Researcher: The target is a virion structural protein from Agricanvirus: MSYNIENLEADYQELRESTGAGLEALNIIAPIRNFFDGIKKFFSDRAYGTAQDLITADLSPLSKALASHNYTDFMDRMIYQPARLNVSYQEWVENLATARAFCTMLESTHISKLHSWLAGVSAGNASVAYAPNVDKAILGKVEAMLGKSLGGKDVTDISFAARFPNLTEFTNVYTDFNKLVAMLKRGQIYNFNLAVKRVAELSDLVFSQIESGELVLSKADIDNLAKTLLSTARAADLYSVCHTLFISTGTALNNTAVKLAKEVK

The starting nanobody, numbered sequentially along its chain, is: QVQLVESGGGLVRTGGSLRLSCAASGSISSIAATKWYRQAPGLQREWIATIANSGKIQYASSVEGRFTGSRENEETVYLYLNNLEPEDTAVYYCEVIFKKTRDGYWGQGTQVTVSS

In silico complex, binder last:
């Protein structure tokens, strides 16, 4: 059973209640251990799978059909539209930009700052006032995008023309999504997986130093450390949802292209 | 009930030295560590040293080699500021962390001003 964000939030709540305790704080090590063990499990279990349906689509069948058929031969074909495709092309472009900004911020900026900060804490020289923050504006945009993309109904058969006013727009949408999916997969393999493994390692080091007494932190410092790690864990959970959403969208577009290529003789 | 007094700040010329002290009183618990911070105008508070009851002392890289901490007794620590530069100008604070409660208590600060 993988360690999920809800388990981690429960561990944090127990830790917070213990840091609020008065002179009986001798029991605080167990809640601290539980939370940091949870952080280690959470980030270690976040091996976001390789994009299983990342498709470098072969557009040659569709291109060949375009060369040999009129536009109107495609426009009446019925296609399946999952809810995440039931937006305008402009809205999809905005959604792609939002997802890319979030994933790039988490992979390249936030987690790198978190590594430096945790290393400083373990060396005794970091102020918790310099803890990195996940940008709330970007988070708000991502959450709004995901709510719209996941909250709708899949559309029964819809004509190609009703969704894509011309084949050029379909091809552009398809190409843009495949480029994004390739970028997200590359980022996951080289940036994110290594970055979150390092978070787990540094967090485990910091806890071992608190437990041994080598690192002395106040209750407030411990709470700020835990809040920062929990905030990062919440962002990592959203990263996984973004990854899955956009990879599955690329799969749906590829299946549409393959179907159309088969139907057009 | 816990009282902390920082002292020893003042005006010195570049290259000068000062000794800051942090004295705690009214404690019902043993002290785990005393930490030193500084805050320059318009900047965030910066950690500069930790003096643990164990005798271990840690320094921020910005001050290592120039500042030296020592513990006189459980309640009183010193921070020796040597080779001061204008960028060391700040209010210097101590924080005392108690072993049993892990509560942190702060002093009111002492001003250090380094002139050219």
């Amino acid at each position: 059973m993988s360690y999920n964000i809800e388990n981690l939030e429960a561990d944090y709540q127990e830790l917070r209640e213990s840091t609020g305790a008065g002179l009986e704080a001798l029991n605080i090590i167990a809640p601290i251990r539980n939370f940091f063990d949870g952080i280690k499990k959470f980030f270690s279990d976040r091996a976001y799978g390789t994009a299983q349906d990342l498709i470098t689509a072969d557009l040659s069948p569709l291109s060949k059909a375009l060369a040999s058929h009129n536009y109107t031969d495609f426009m009446d074909r019925m296609i399946y539209q999952p809810a995440r495709l039931n937006v305008s092309y402009q809205e999809w472009v905005e959604n792609l930009a939002t997802a890319r900004a979030f994933c790039t911020m988490l992979e390249s900026t936030h987690i790198s700052k978190l590594h430096s900060w945790l290393a400083g804490v373990s060396a005794g020289n970091a102020s918790v006032a310099y803890a990195p923050n996940v940008d709330k504006a970007i988070l708000g945009k991502v959450e709004a995008m995901l709510g719209k993309s996941l909250g709708g109904k899949d559309v029964t058969d819809i004509s190609f023309a009703a969704r894509f006013p011309n084949l050029t727009e379909f091809t552009n949408v398809y190409t843009d999504f495949n480029k994004l999916v390739a970028m997200l997969k590359r980022g996951q393999i080289y940036n994110f997986n290594l970055a979150v493994k390092r978070v787990a390692e540094l967090s485990d080091l910091v806890f071992s130093q608190i437990e041994s007494g080598e690192l002395v932190l106040s209750k407030a410092d411990i709470d700020n450390l835990a809040k920062t790690l929990l905030s990062t864990a919440r962002a990592a959970d959203l990263y996984s949802v973004c990854h899955t959403l956009f990879i599955s969208t690329g799969t749906a577009l590829n299946n549409t292209a393959v179907k159309l290529a088969k139907e057009v003789k | 009930q816990v009282q902390l007094v920082e002292s020893g700040g003042g005006l010195v010329r570049t290259g000068g030295s000062l000794r800051l002290s942090c004295a705690a009183s009214g404690s019902i618990s043993s002290i785990a560590a005393t930490k030193w911070y500084r805050q320059a105008p318009g900047l965030q508070r910066e950690w500069i040293a930790t003096i643990a009851n164990s005798g271990k002392i840690q320094y921020a890289s910005s001050v290592e080699g120039r500042f030296t901490g020592s513990r006189e007794n459980e309640e009183t620590v010193y921070l020796y500021l040597n080779n001061l530069e204008p960028e060391d100008t700040a209010v210097y604070y101590c924080e005392v962390i108690f072993k049993k409660t892990r509560d942190g208590y702060w002093g009111q600060g002492t001003q250090v001003t380094v002139s050219s």

Modeller: All structures and binding effects here are computed predictions, not experimental findings.

Researcher: Do A32Y, A33Y and R102E together predict an improvement or a regression?

Modeller: A large regression, with no reliable pose. Both CDR1 alanines rest against target V216, where tyrosines may not fit. R102 in CDR3 makes a backbone hydrogen bond with target K219. The substitutions' effects can't be separated.

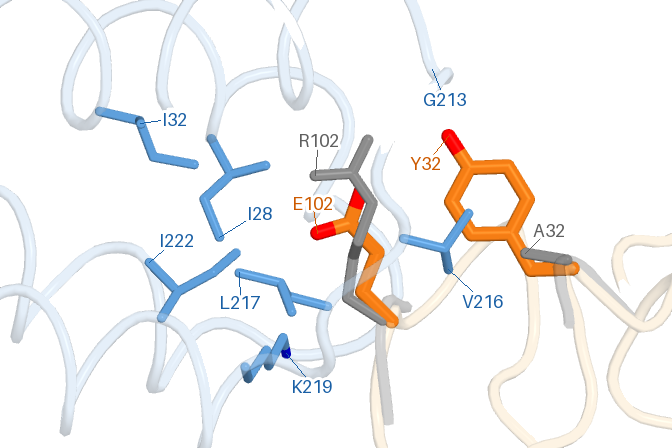
R102E and A32Y overlaid on the earlier pose near target V216 and K219, with old side chains gray, new ones orange and target residues blue. In every panel, a dashed line is a polar contact in that particular model; only those that persist from model to model count as bonds in the text.

Researcher: Is T101A predicted to be beneficial, detrimental or neutral?

Modeller: Strongly detrimental, leaving the pose uncertain. T101 in CDR3 only grazes target A25 and K219, so its contacts don't explain the loss.

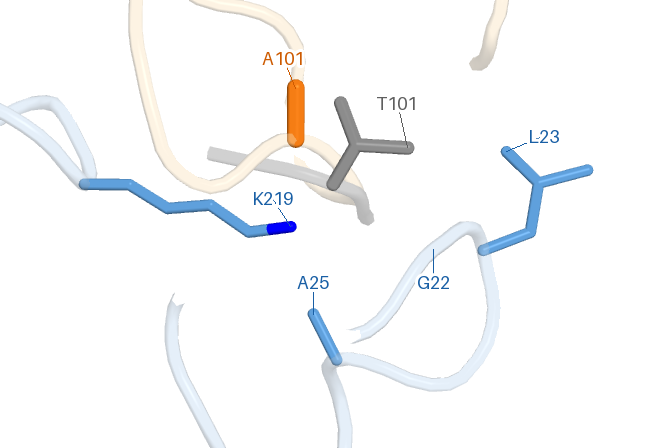
T101A overlaid on the earlier pose near target A25 and K219.

Researcher: With A32W, A33W and T50S, is binding predicted to drop?

Modeller: Yes, sharply, and no dependable pose emerges. T50 in CDR2 merely brushes target G124. Large rings again replace the alanines beside target V216, suggesting crowding, though neither is tested alone.

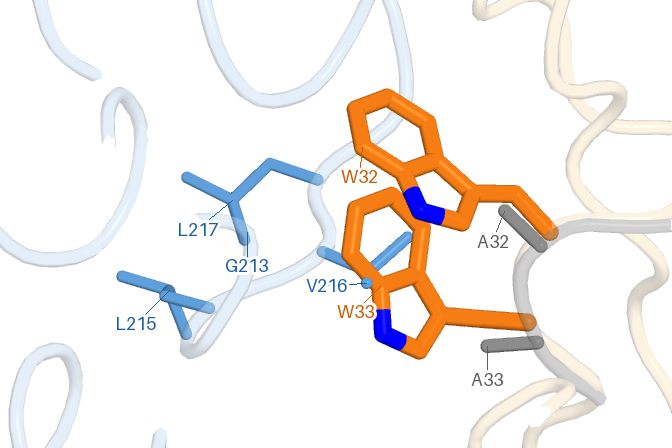
A32W and A33W overlaid on the earlier pose near target V216 and L217.

Researcher: Is A52L a predicted improvement or regression?

Modeller: An improvement, and it becomes the running best. A52 in CDR2 has no consistent target contact, whereas leucine reaches target V216, plausibly burying more of that hydrophobic side chain. Framework R45 also gains contact with target Y130.

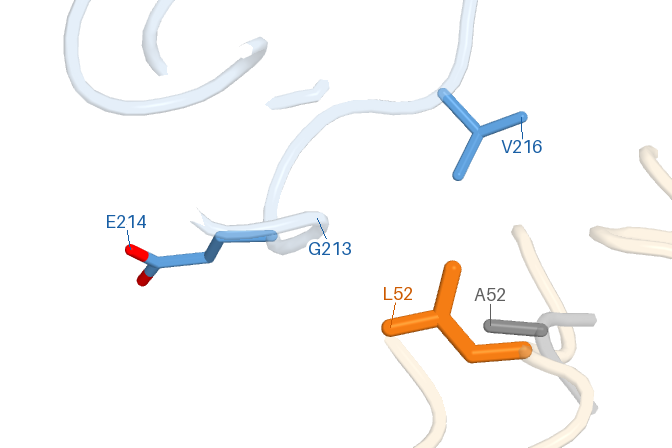
A52L beside target E214 and V216.

Researcher: What label do the predictions give K35P, Q58I and K100F?

Modeller: Strongly detrimental, without a settled pose. K35 in CDR1 and Q58 in CDR2 hydrogen-bond to the target backbone at V216 and E214 respectively, which the new side chains cannot do. Proline may also distort the strand. K100 in CDR3 hardly meets target L23 and E24.

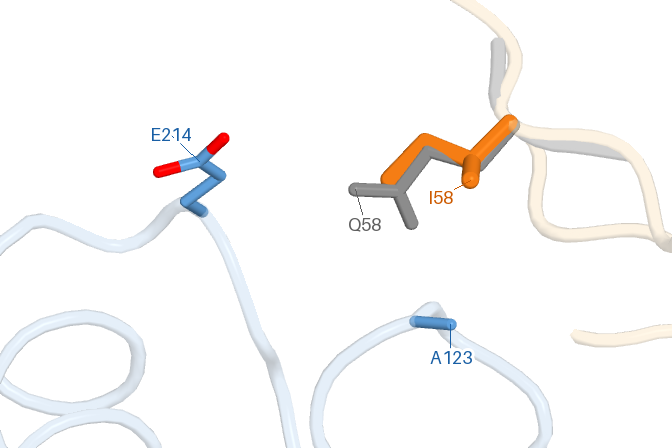
Q58I overlaid on the earlier pose near target A123 and E214.

Researcher: Would K56V, Q58L and R102K lower predicted binding?

Modeller: Yes, greatly, with no trustworthy pose. Valine cannot keep the CDR2 salt bridge from K56 to target E214, nor leucine Q58's hydrogen bond there. R102K retains the charge beside target K219. Losing the polar contacts may be responsible.

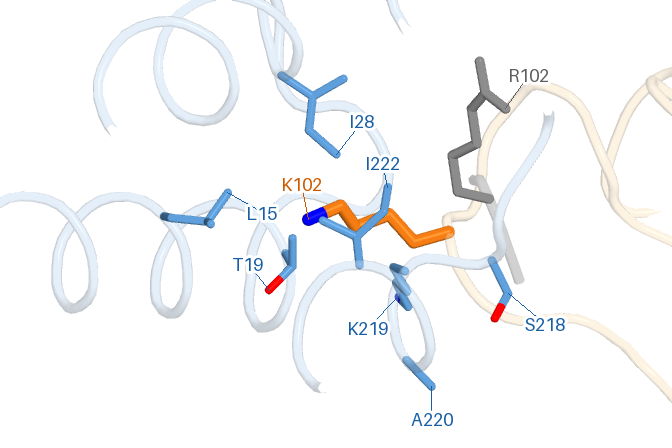
R102K overlaid on the earlier pose near target I28, K219 and I222.

Researcher: Are I28V, F98L and R102Y predicted to improve on the running best or regress?

Modeller: They improve on it, and all carry forward. Binder positions 28 and 98 make no lasting target contact before or after. Y102 keeps the backbone bond and packing with target K219 and adds target I28, I32, I210 and I222. An aromatic ring suits those isoleucines, making it the likeliest contributor, though it isn't isolated. Binder R45 loses its contacts with target Y130.

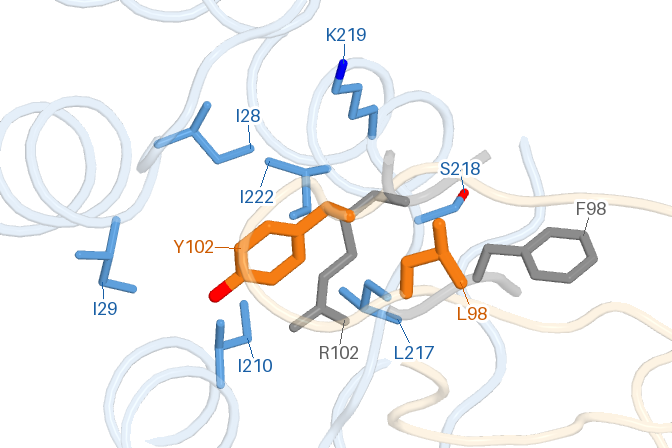
R102Y and F98L with target I28, I210, K219 and I222.

Researcher: How would you label the prediction for I57V, Q58R and G104S?

Modeller: Neutral, so the running best stands. R58 trades a hydrogen bond to target E214's backbone for one to S122's. Position 57 in CDR2 stays out of contact, and 104 in CDR3 still just skims target S218. Binder K100 and T101 gain contact with target N27 and L26, while L52 loses target V216, perhaps cancelling the gains.

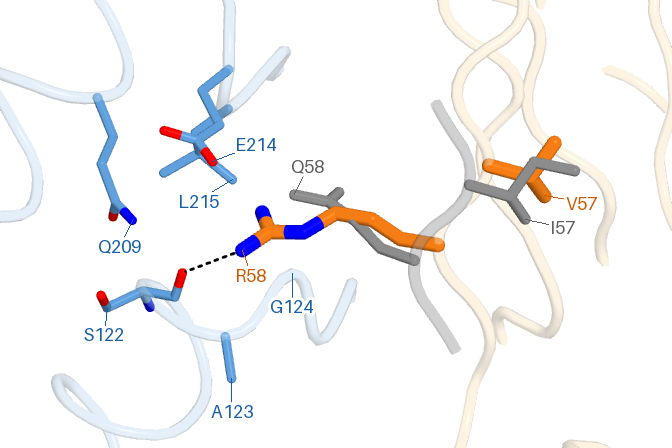
Q58R and I57V with target S122, A123 and E214.

Researcher: Suppose L52N, I97L and D103Y go in. Does predicted binding fall?

Modeller: Yes, steeply, and the pose is unresolved. L52N puts a polar group by target V216. I97L reshapes a CDR3 side chain lying against target V216, L217 and S218. D103Y, also in CDR3, removes a salt bridge to target K219. Any of these could matter.

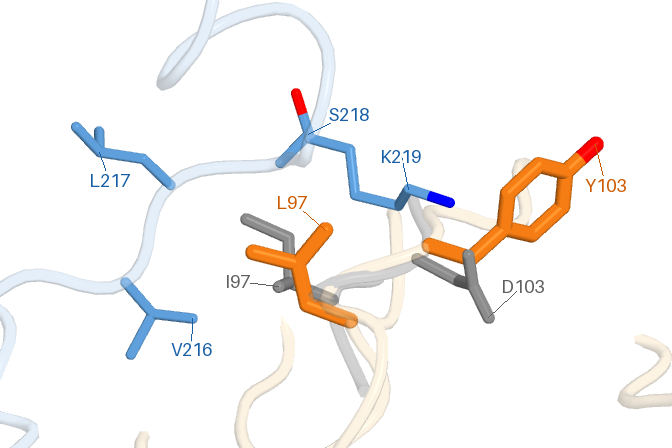
I97L and D103Y with target V216, L217, S218 and K219.

Researcher: Do N53S, Q58R and G104Y predict an improvement or a regression?

Modeller: An improvement, giving a new running best. Position 53 in CDR2 remains out of contact. R58 again bonds to target S122's backbone, now adding a salt bridge to target E214. Y104 covers target S218, K219 and A220, where glycine offered almost nothing. Binder K100, T101 and Y102 gain contact with target N27, L26 and S218 respectively. Since Q58R also appeared in a neutral round, the new ring may be the difference, but that is an inference.

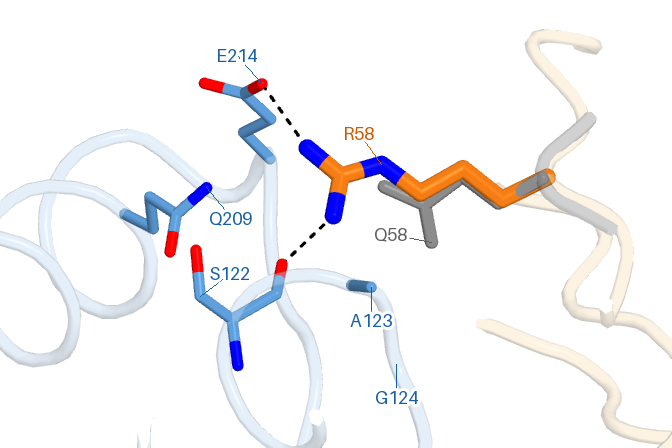
Q58R with target S122 and E214.

Researcher: Is K100Y expected to be beneficial, detrimental or neutral?

Modeller: Strongly detrimental. K100 lies against target N27 and shares a backbone hydrogen bond with target I28. The variant adopts a different pose, with Y100 touching target L139, E143, R234 and L238 and hydrogen-bonding to E143. These contacts apparently don't compensate for the original arrangement.

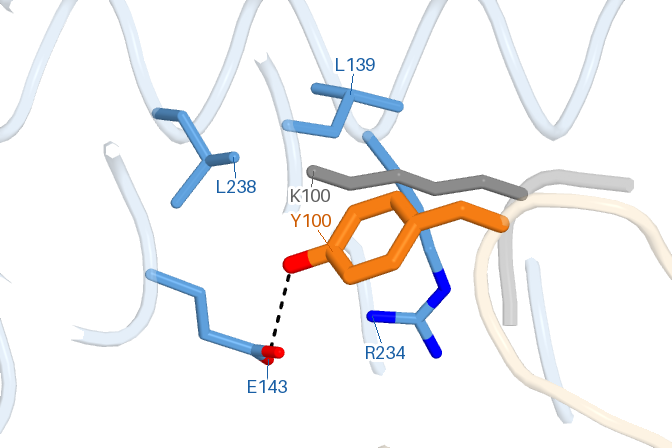
K100Y near target L139, E143, R234 and L238, with the old binder overlaid on the new pose.

Researcher: Is binding predicted to drop with I97S?

Modeller: Yes, heavily, with no convincing pose. Small, polar serine probably cannot replace isoleucine's packing against target V216, L217 and S218. As a lone substitution, this points directly to position 97's importance.

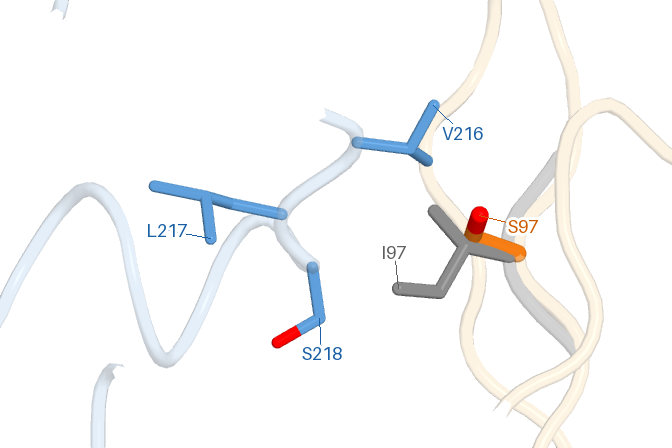
I97S overlaid on the earlier pose near target V216, L217 and S218.

Researcher: Are R58K, T101F and Y102H a predicted improvement or regression?

Modeller: A large regression. K58 keeps the charge but loses the bonds to target S122 and E214. F101 touches target E24 and A25 instead of L26. H102 gains a hydrogen bond to target L217's backbone but loses target I28, I32 and I210. Binder K100 also lets go of target N27 and I28, while framework W47 gains target A123. The losses appear to dominate.

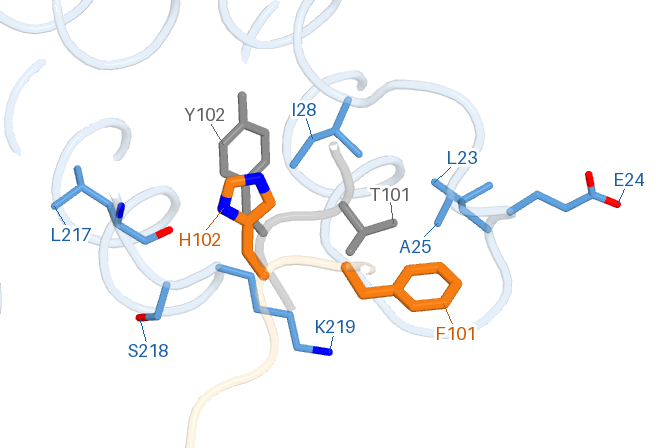
Y102H and T101F with target E24, A25, I28, L217 and K219.

Researcher: Which predicted label fits L52Y, R58L and Y102F?

Modeller: Strongly detrimental. Y52 still touches target V216 and adds a hydrogen bond to target E214's backbone. F102 keeps tyrosine's contacts except target S218, and framework Q44 gains target Y130. L58 forfeits the bonds to target S122 and E214, making it the main suspect, though unproven.

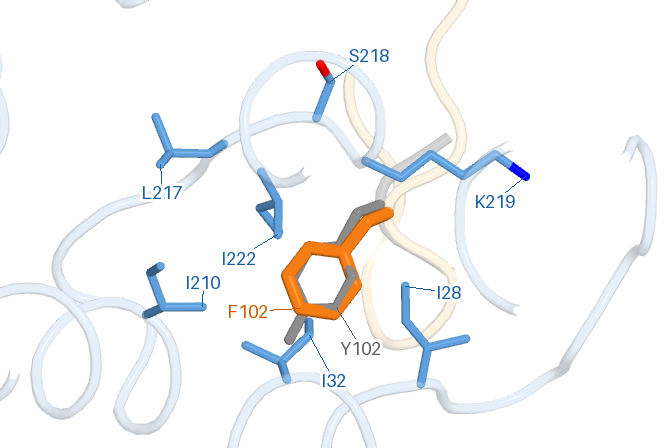
Y102F with target I28, I32, I210, K219 and I222.

Researcher: Would A33I, R58N and Y102V reduce predicted binding?

Modeller: Yes, severely, and no firm pose remains. I33 adds bulk beside target V216, N58 lacks the charge for a salt bridge to target E214, and V102 is probably too short to span the target's isoleucines.

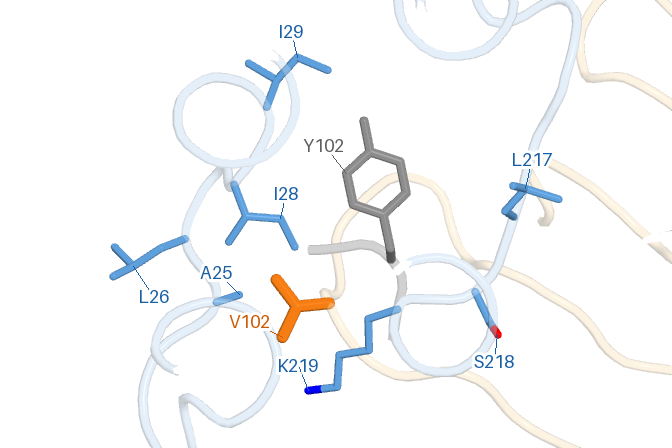
Y102V overlaid on the earlier pose near target I28, L217 and K219.

Researcher: Which design is best overall?

Modeller: The one carrying I28V, A52L, N53S, Q58R, F98L, R102Y and G104Y. It has a confidently modelled interface and is predicted to bind far better than the start: QVQLVESGGGLVRTGGSLRLSCAASGSVSSIAATKWYRQAPGLQREWIATILSSGKIRYASSVEGRFTGSRENEETVYLYLNNLEPEDTAVYYCEVILKKTYDYYWGQGTQVTVSS

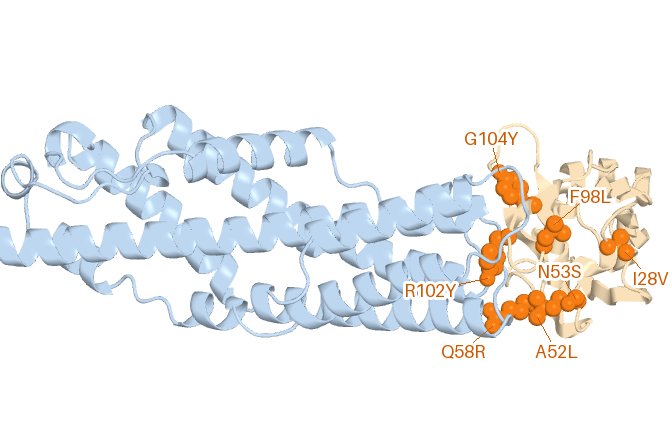
The final complex, with the target pale blue, the binder pale orange and side chains that differ from the start as orange spheres.

Researcher: What does this target want from a binder?

Modeller: The predictions favor hydrophobic packing around target V216, from small A32 and A33 and larger L52 and I97, with K35 bonding to its backbone. They favor a large aromatic at binder 102 against target I28, I32, I210 and I222, and tyrosine at 104 over target S218 to A220. Binder R58 suits target S122 and E214, and D103 complements target K219. Binder K100 and T101 hold the target's L26 to I28 stretch, while W47 rests on target G124 and N125.

The clearest substitutions to avoid are I97S, K100Y and T101A, each predicted to be very costly alone. Bulk at binder 32 and 33, smaller residues at 102 and replacing R58 also look unfavorable, though that evidence comes only from combined substitutions.